The most distinctive residue of this site is an arginine, second from the start of the target chain, whose positive charge sits where the binder can surround it with acids. The target is an N-acetyltransferase from Uruburuella, possibly a single domain of it, and the binder is a nanobody, a single antibody domain that makes its contacts largely through three loops, CDR1 to CDR3. Every structure and binding effect below was computed, not measured; however plausible, each remains a prediction.

Target sequence: MRNIQHQPEQHRFALMKDDEEIGYIEYRQNNGGWEITETRIMPDFRGQSLARLLVDHVISEADRQGLAISASCDYAEEVLARSGRG

Starting nanobody: QVQLQESGGGLVQPGGSLRLSCAASGLTSRNSIMGWFRQAPGKEREFVAMIVWFGGGTDYADSVKGRFTISRDNGKNTVYLQMDSLKPEDTAVYYCAASEELRYYYTEAESYDSWGQGTQVTVSS

Backbone model:
Amino acid sequence: MRNIQHQPEQHRFALMKDDEEIGYIEYRQNNGGWEITETRIMPDFRGQSLARLLVDHVISEADRQGLAISASCDYAEEVLARSGRG
Amino acid sequence: QVQLQESGGGLVQPGGSLRLSCAASGLTSRNSIMGWFRQAPGKEREFVAMIVWFGGGTDYADSVKGRFTISRDNGKNTVYLQMDSLKPEDTAVYYCAASEELRYYYTEAESYDSWGQGTQVTVSS
């Protein structure tokens, strides 16, 4: 089973495979929203689609909360530009 | 209302390939997802693959990773499942599914609101 866990007190989204974390996003809170600062997938699970899936979840949750979203890491910045979300 | 129509199932020998299609209408949310599930006789419906409609993020069940590829064609509102290196264990009814929201538990059938009718895939000598 795979799922996403939002860890709001740690400013973090984790991608889980059962009980194992296989990737994460860290973000910084700022006025009016979130800034994604790091996106990482563990080496055995790397491929562009899981990192993209993580960013997609962060965008979805920010939308749900009415928060602005930005990024300071290259990967997340590229994904946000493609989605028209920023 | 999202409506889904599968096609492309059939009979194939082990090691062969099939491409399933799912035509979708009514997907409007940036965060919509589409997925494929399958159900073998006497078993529960299980997750195969999913794609975030606009963002393009994907994931796969471990049993099909490296053999199956999910993709989409924005111009045709269609999702595909390319199935290569097929095994008898892949024999099942394959269902297309969709949700207007990207859920955290995206491998659970309960996270999907709309379902196709299913298409039979049979892998046999």

Residues are numbered sequentially along each chain. In the starting model, the target's Arg2 formed salt bridges with the binder's Asp59 in CDR2 and Asp62 in the framework just beyond it; Asp62 also paired with the target's Lys17. The binder's CDR3 lay along the target's first strand. There, Tyr104 paired backbone to backbone with the target's Ile4, packed on Ile4, His6, Phe13 and His57, and hydrogen-bonded to Glu61. Its neighbor Tyr106 packed on the target's Arg2, Asn3, Leu53 and His57. CDR2 faced a helical surface that included the target's Ser49, Leu50, Arg52, Leu53 and Asp56, while Asn31 in CDR1 reached the target's Ser60 and Asp63. This design was the first parent.

The first mutant carried alanine in place of Thr58, in CDR2. With this substitution applied, binding to the target was presumably enhanced, and the mutant became the parent. Thr58 had hydrogen-bonded to the target's Ser49; Ala58 made only slight contact with Ser49, Leu50 and Leu53. The lost bond does not explain a gain. One possible reason is that a small nonpolar side chain sits more cheaply beside the two leucines than a polar one.

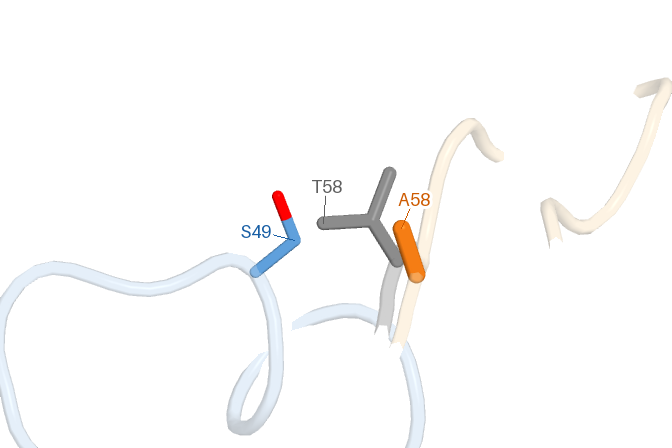
Alanine in place of the binder's Thr58, near the target's Ser49, with the old side chain in gray, the new one in orange and the target in blue. These views use one predicted model apiece and draw its polar contacts as dashes; the text follows the consensus of the predictions, so the two can differ.

The next substitution, also in CDR2, was alanine in place of Gly55. The short account of this mutant is that it was predicted to bind the target worse, so the parent stood. The backbone hydrogen bond from position 55 to the target's Arg52 survived. Elsewhere, the binder's Arg30 no longer lay close to the like-charged Arg85 of the target, which should not have hurt. The likeliest reason is size: even a methyl group may crowd a spot where glycine has no side chain.

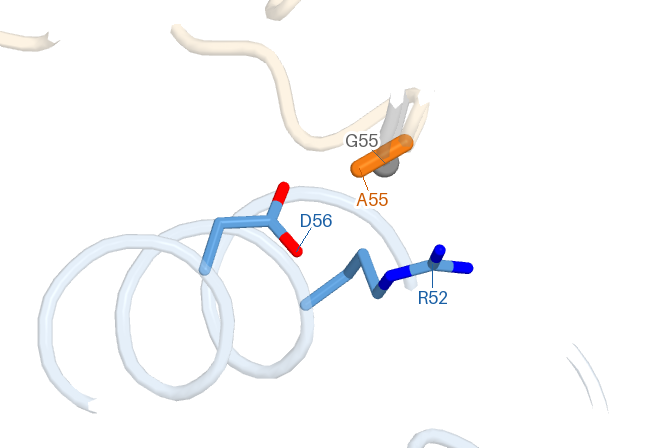
Alanine in place of the binder's Gly55, facing the target's Arg52 and Asp56.

In CDR3, asparagine in place of Leu102 was tried. Predicted change in binding for this substitution: an increase, and the mutant became the parent. Leu102 had packed on the target's Asp56, His57 and Ser60. Asn102 gave up Asp56, kept the other two and added a hydrogen bond to His57. The surroundings are polar, so an amide probably suits them better than a greasy side chain. Tyr104 and Tyr106 also gained packing contacts nearby, although the backbone bond from Arg103 to His57 was lost.

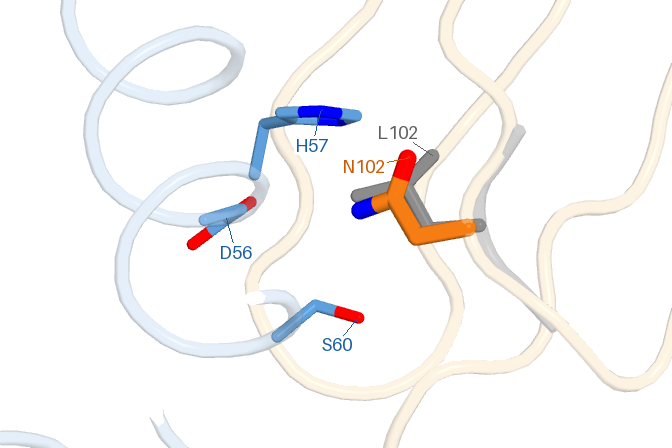
Asparagine in place of the binder's Leu102, beside the target's Asp56, His57 and Ser60.

Three CDR3 substitutions then came together: aspartate in place of Glu101, serine in place of Arg103 and serine in place of Thr107. A fair comment on the set is that it seemed not to matter for predicted binding, and the parent was kept. Asp101 only grazed the target's Arg64, where Glu101 had held no steady contact. Position 103 made marginal contact with His57 before and after. Ser107 preserved both the packing on the target's Arg2 and the side-chain hydrogen bond to that residue's backbone. The small effect may reflect how conservative two of the changes were: one acid for another, one hydroxyl for another.

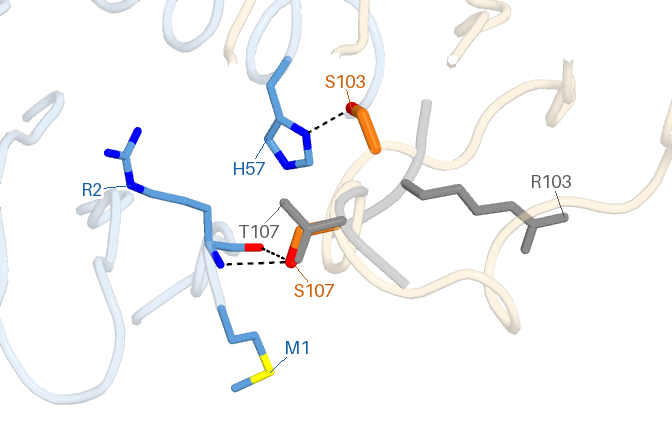
Serine in place of the binder's Thr107 and Arg103, near the target's Met1, Arg2 and His57.

Attention moved to CDR2 and phenylalanine in place of Met50. With this substitution applied, binding to the target was presumably much reduced, and the parent remained. Met50 had packed on the target's Leu53. For the mutant, the model gave no placement reliable enough to read new contacts from. Both side chains are nonpolar, so greasiness is not the issue; a rigid ring may simply fit less well than methionine's slim, flexible chain.

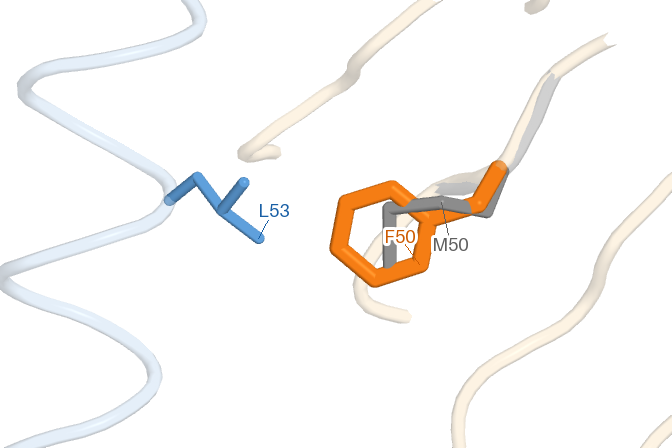
Phenylalanine in place of the binder's Met50, laid onto the earlier design's pose near the target's Leu53.

Gly55 was revisited, this time with aspartate in its place. In brief, this mutant was predicted to bind the target far worse, and the parent was retained. The glycine's backbone had bonded to the target's Arg52, but the mutant's own arrangement could not be modelled dependably. A negative charge near an arginine might have looked attractive. The added bulk at a glycine position probably outweighed it, in keeping with the alanine result.

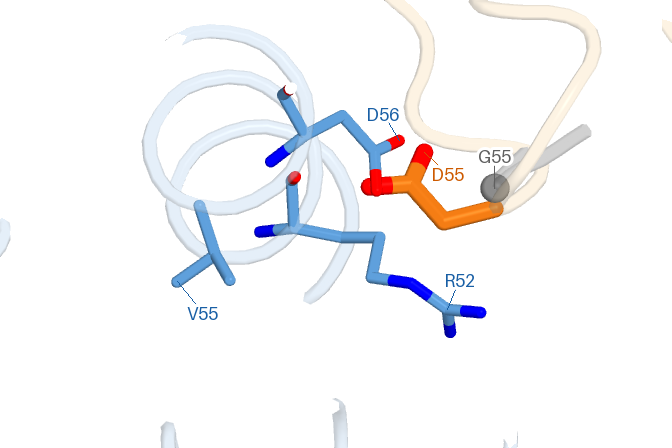
Aspartate in place of the binder's Gly55, laid onto the earlier design's pose near the target's Arg52, Val55 and Asp56.

The following mutant had isoleucine in place of Tyr106, in CDR3. Predicted change in binding: a large decrease, leaving the parent in place. Tyr106 had packed on the target's Arg2, Asn3, Ile4, Leu15 and Leu53, a broad mixed surface. No trustworthy pose emerged with isoleucine. The smaller side chain has no aromatic ring, and it may be unable to cover the same area.

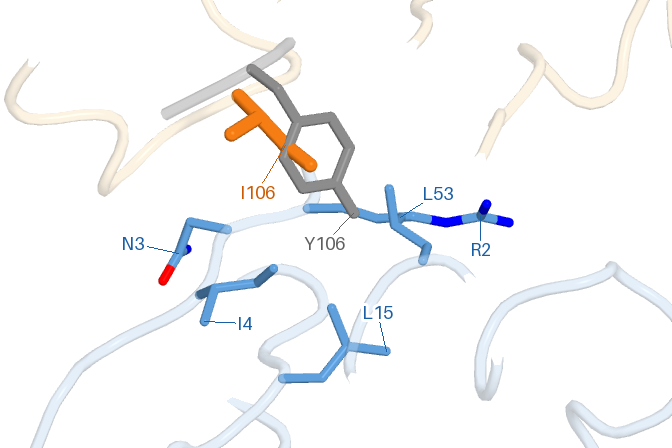
Isoleucine in place of the binder's Tyr106, near the target's Arg2, Asn3, Ile4, Leu15 and Leu53.

Another triple mutant combined tyrosine in place of Arg30, in CDR1, with aspartate in place of Glu101 and serine in place of Thr107. Together these substitutions seemed to help predicted binding, and the mutant became the parent. Arg30 had only brushed the target's Ser83, whereas Tyr30 packed on Arg85. Asn31 and Asn102 each gained a hydrogen bond to the target's Ser60. Asp101 and Ser107 had made little difference when tried earlier alongside Ser103, which points toward Tyr30, an uncharged aromatic facing an arginine. Tyr30 was not tested alone, however, so the credit stays shared.

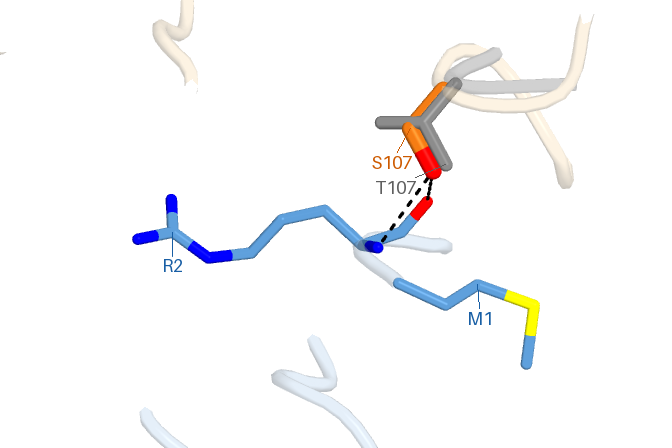
Serine in place of the binder's Thr107, one of the three substitutions, near the target's Met1 and Arg2.

Next came glutamine in place of Gly56 and tyrosine in place of Gly57, both in CDR2, with tryptophan in place of Tyr105 in CDR3. With all three applied, binding to the target was presumably greatly reduced, and the parent did not change. Gly56 had touched the target's Arg52 and Asp56 lightly, Gly57 had bonded to Asp56 through its backbone, and Tyr105 had packed on Met1 and Asn3. The mutant's contacts were too uncertain to interpret. Bulk replacing two glycines is a plausible cause, but this mutant cannot assign the blame.

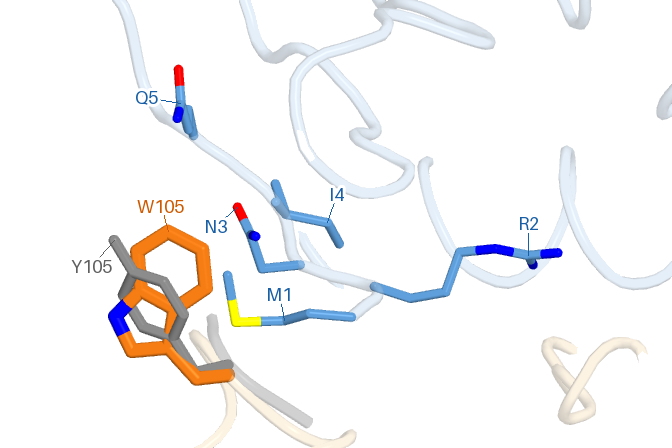
Tryptophan in place of the binder's Tyr105, laid onto the earlier design's pose near the target's Met1, Arg2, Asn3, Ile4 and Gln5.

Position 50 was tested again, with tyrosine in place of Met50. The outcome is easily told: this mutant was predicted to bind the target far worse, and the parent held. The methionine's packing on the target's Leu53 was again the contact at stake, and again the modelled pose was unreliable. Since two aromatic residues, one with a hydroxyl and one without, fared alike, the ring itself seems the likelier problem.

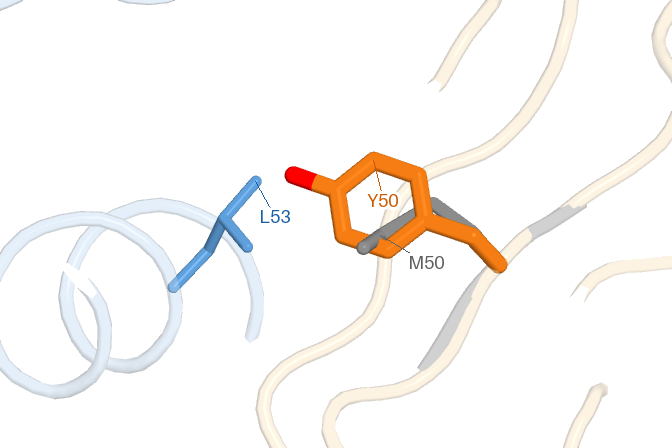
Tyrosine in place of the binder's Met50, laid onto the earlier design's pose near the target's Leu53.

A third substitution at position 55 put arginine in place of Gly55. Predicted change in binding: a large decrease, with no change of parent. On paper the new side chain did well: it packed on the target's Asp56 and Ile59 and formed a salt bridge with Asp63, while the backbone bond to Arg52 persisted. The listed contacts therefore do not account for the loss. Presumably the cost of fitting a long side chain there exceeded what the new contacts returned.

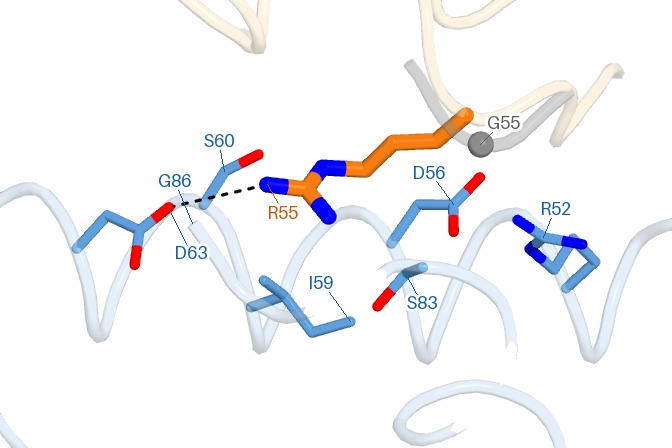
Arginine in place of the binder's Gly55, near the target's Arg52, Asp56, Ile59 and Asp63.

The mutant after that carried arginine in place of Tyr30 and serine in place of Asn31, both in CDR1, plus phenylalanine in place of Tyr104 in CDR3. As a set, they seemed to hurt predicted binding badly, and the parent was kept. Arg30 lay near the like-charged Arg85 of the target, and Ser31 lost both the hydrogen bond and the packing that Asn31 had made with Ser60. Phe104 kept its backbone pairing with Ile4 but lost the hydrogen bond to Glu61. Lost polar contacts and returning charge repulsion may both have contributed; their shares cannot be separated here.

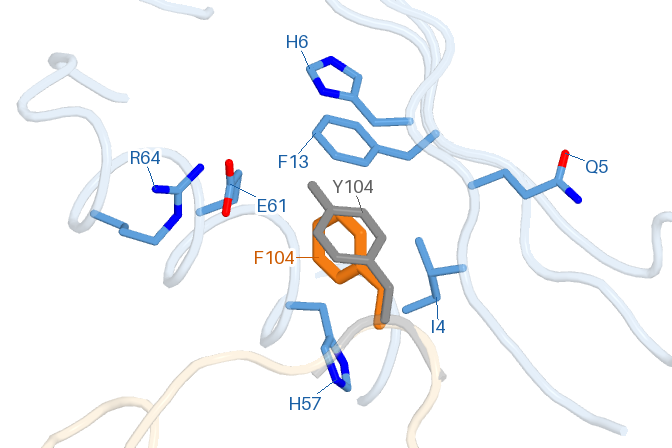
Phenylalanine in place of the binder's Tyr104, near the target's Ile4, Phe13, His57 and Glu61.

A single small change in CDR2 followed: serine in place of Gly57. With it applied, binding to the target was presumably sharply reduced, and the parent stayed. Gly57 had made a backbone hydrogen bond to the target's Asp56, and the mutant's pose was too doubtful to show whether that bond endured. Serine is among the smallest side chains, so this position probably has little tolerance for any side chain at all. That also makes the earlier tyrosine at position 57 a likely contributor to its mutant's failure.

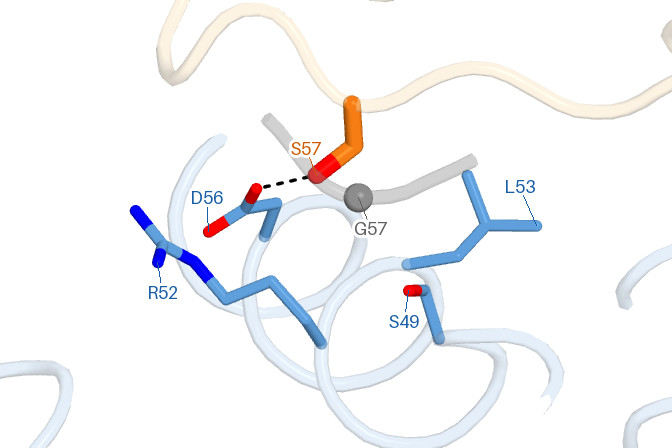
Serine in place of the binder's Gly57, near the target's Ser49, Arg52, Leu53 and Asp56.

Tryptophan in place of Tyr106 came next. This mutant, too, can be summed up simply: it was predicted to bind the target far worse, and the parent was unchanged. Trp106 packed on the same five target residues as the tyrosine had. Its neighbors suffered, though: Tyr104 lost its packing on Gln5, and Ser107 lost both its packing on Arg2 and its hydrogen bond to that residue's backbone. The larger ring system may have disturbed the surrounding loop.

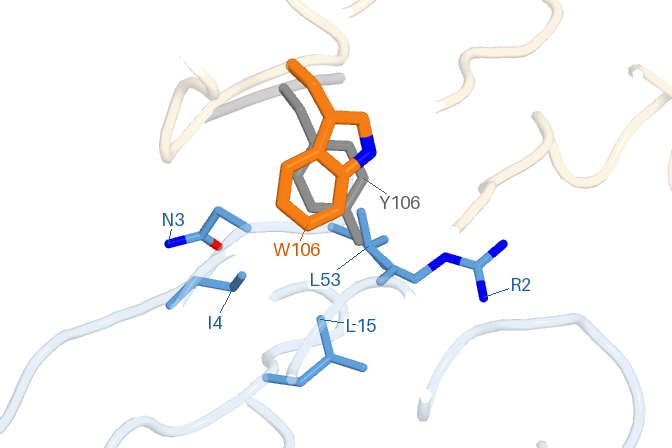
Tryptophan in place of the binder's Tyr106, near the target's Arg2, Asn3, Ile4, Leu15 and Leu53.

Position 55 then received tyrosine in place of Gly55. Predicted change in binding: a large decrease, so the parent stood. Tyr55 packed on the target's Asp56, Ile59, Ser60, Asp63 and Ser83, and hydrogen-bonded to Asp63. In exchange, Asn31 lost its packing on Ser60 and its hydrogen bond there, and Asp59 lost its packing on Leu50. A bulky side chain may have displaced contacts that mattered more than those it made.

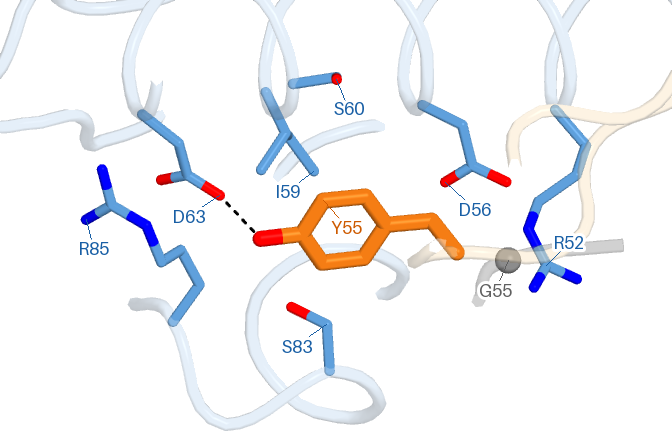
Tyrosine in place of the binder's Gly55, near the target's Asp56, Ile59, Ser60 and Asp63.

Three substitutions were then combined: glycine in place of Asp59 in CDR2, with isoleucine in place of Tyr104 and aspartate in place of Tyr105 in CDR3. Together they seemed to hurt predicted binding severely, and the parent was retained. Asp59 had supplied a salt bridge to the target's Arg2, Tyr104 an extensive contact surface, and Tyr105 packing on Met1 and Asn3. The mutant gave no dependable pose. Losing an acid that faced an arginine is a plausible part of the cost, but the three effects remain entangled.

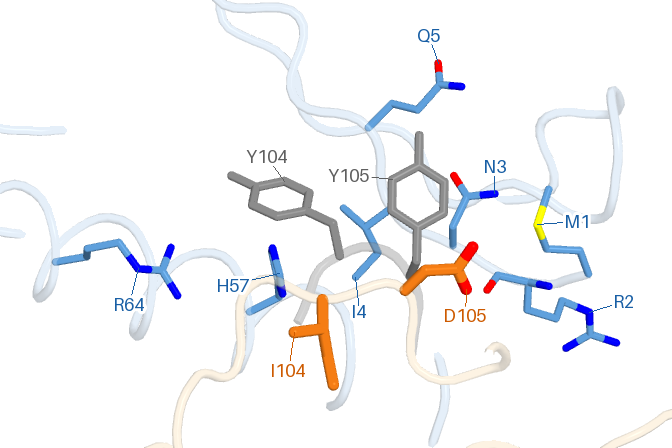
Isoleucine in place of the binder's Tyr104 and aspartate in place of Tyr105, laid onto the earlier design's pose near the target's Met1, Asn3, Ile4 and His57.

The mutant with serine in place of Tyr104 tested that position by itself. With this substitution applied, binding to the target was presumably maintained, at about the parent's level, and the parent was kept. Ser104 lost the tyrosine's packing and its hydrogen bond to Glu61, yet retained the backbone pairing with Ile4 and added a side-chain hydrogen bond to Ile4's backbone. The contacts alone would have suggested a loss. Perhaps the backbone pairing matters more here than the side chain.

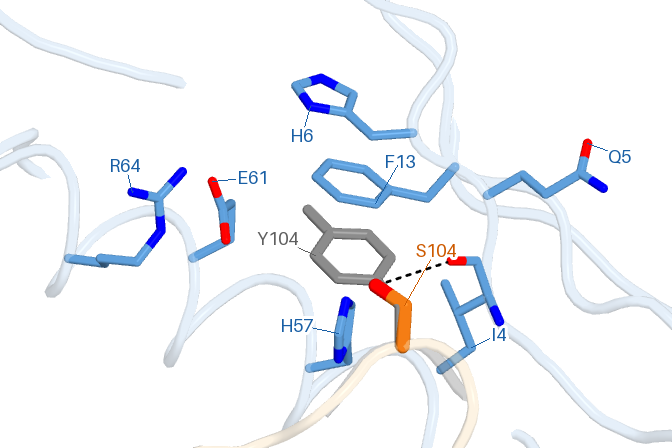
Serine in place of the binder's Tyr104, near the target's Ile4, His6, Phe13, His57 and Glu61.

The best design overall was therefore the parent carrying Tyr30, Ala58, Asp101, Asn102 and Ser107, predicted to bind far better than the starting nanobody.

Final nanobody: QVQLQESGGGLVQPGGSLRLSCAASGLTSYNSIMGWFRQAPGKEREFVAMIVWFGGGADYADSVKGRFTISRDNGKNTVYLQMDSLKPEDTAVYYCAASEDNRYYYSEAESYDSWGQGTQVTVSS

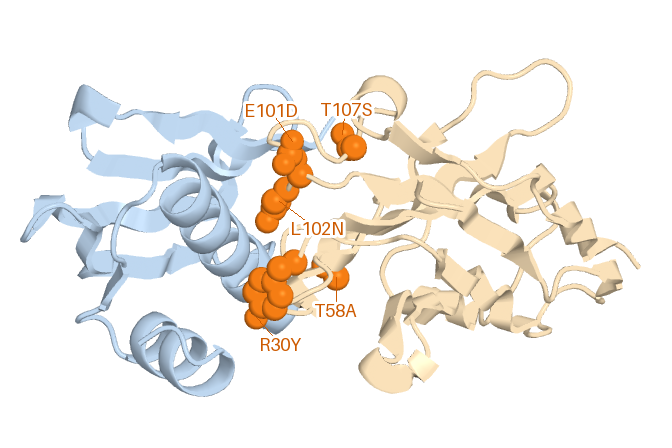
The whole final complex, with the target in pale blue, the binder in pale orange and the side chains that differ from the start as orange spheres.

What this target wants from a binder, as far as the predictions show, begins with its Arg2. They favor keeping acids at binder positions 59 and 62, facing Arg2 and, from position 62, Lys17 as well; Asp59 was replaced only in company and Asp62 never, so this rests mainly on their salt bridges. Beside them, position 106 favors tyrosine specifically: isoleucine and tryptophan both fared far worse. Position 107 needs a small hydroxyl side chain at most, since serine kept threonine's contacts with Arg2.

Against the target's helical surface, the predictions favor methionine at position 50 over aromatic rings, and alanine over threonine at position 58. Positions 55 and 57 should stay glycine. Every side chain tried at either was unfavorable, including those at position 55 that gained attractive new contacts, a reminder that more contacts need not mean better binding.

Around the target's His57 and Ser60, a polar side chain is favored: asparagine outdid leucine at position 102. Asn31 also appears useful there, though its replacement was never isolated. Tyrosine at position 30 looks promising against Arg85, where another positive charge is best avoided, but its benefit was likewise seen only in combination. Position 104 appears tolerant, with its backbone pairing to Ile4 worth preserving whichever side chain is chosen. Position 105 remains open, because it changed only alongside others; keeping its tyrosine, which packs on Met1 and Asn3, is the cautious choice.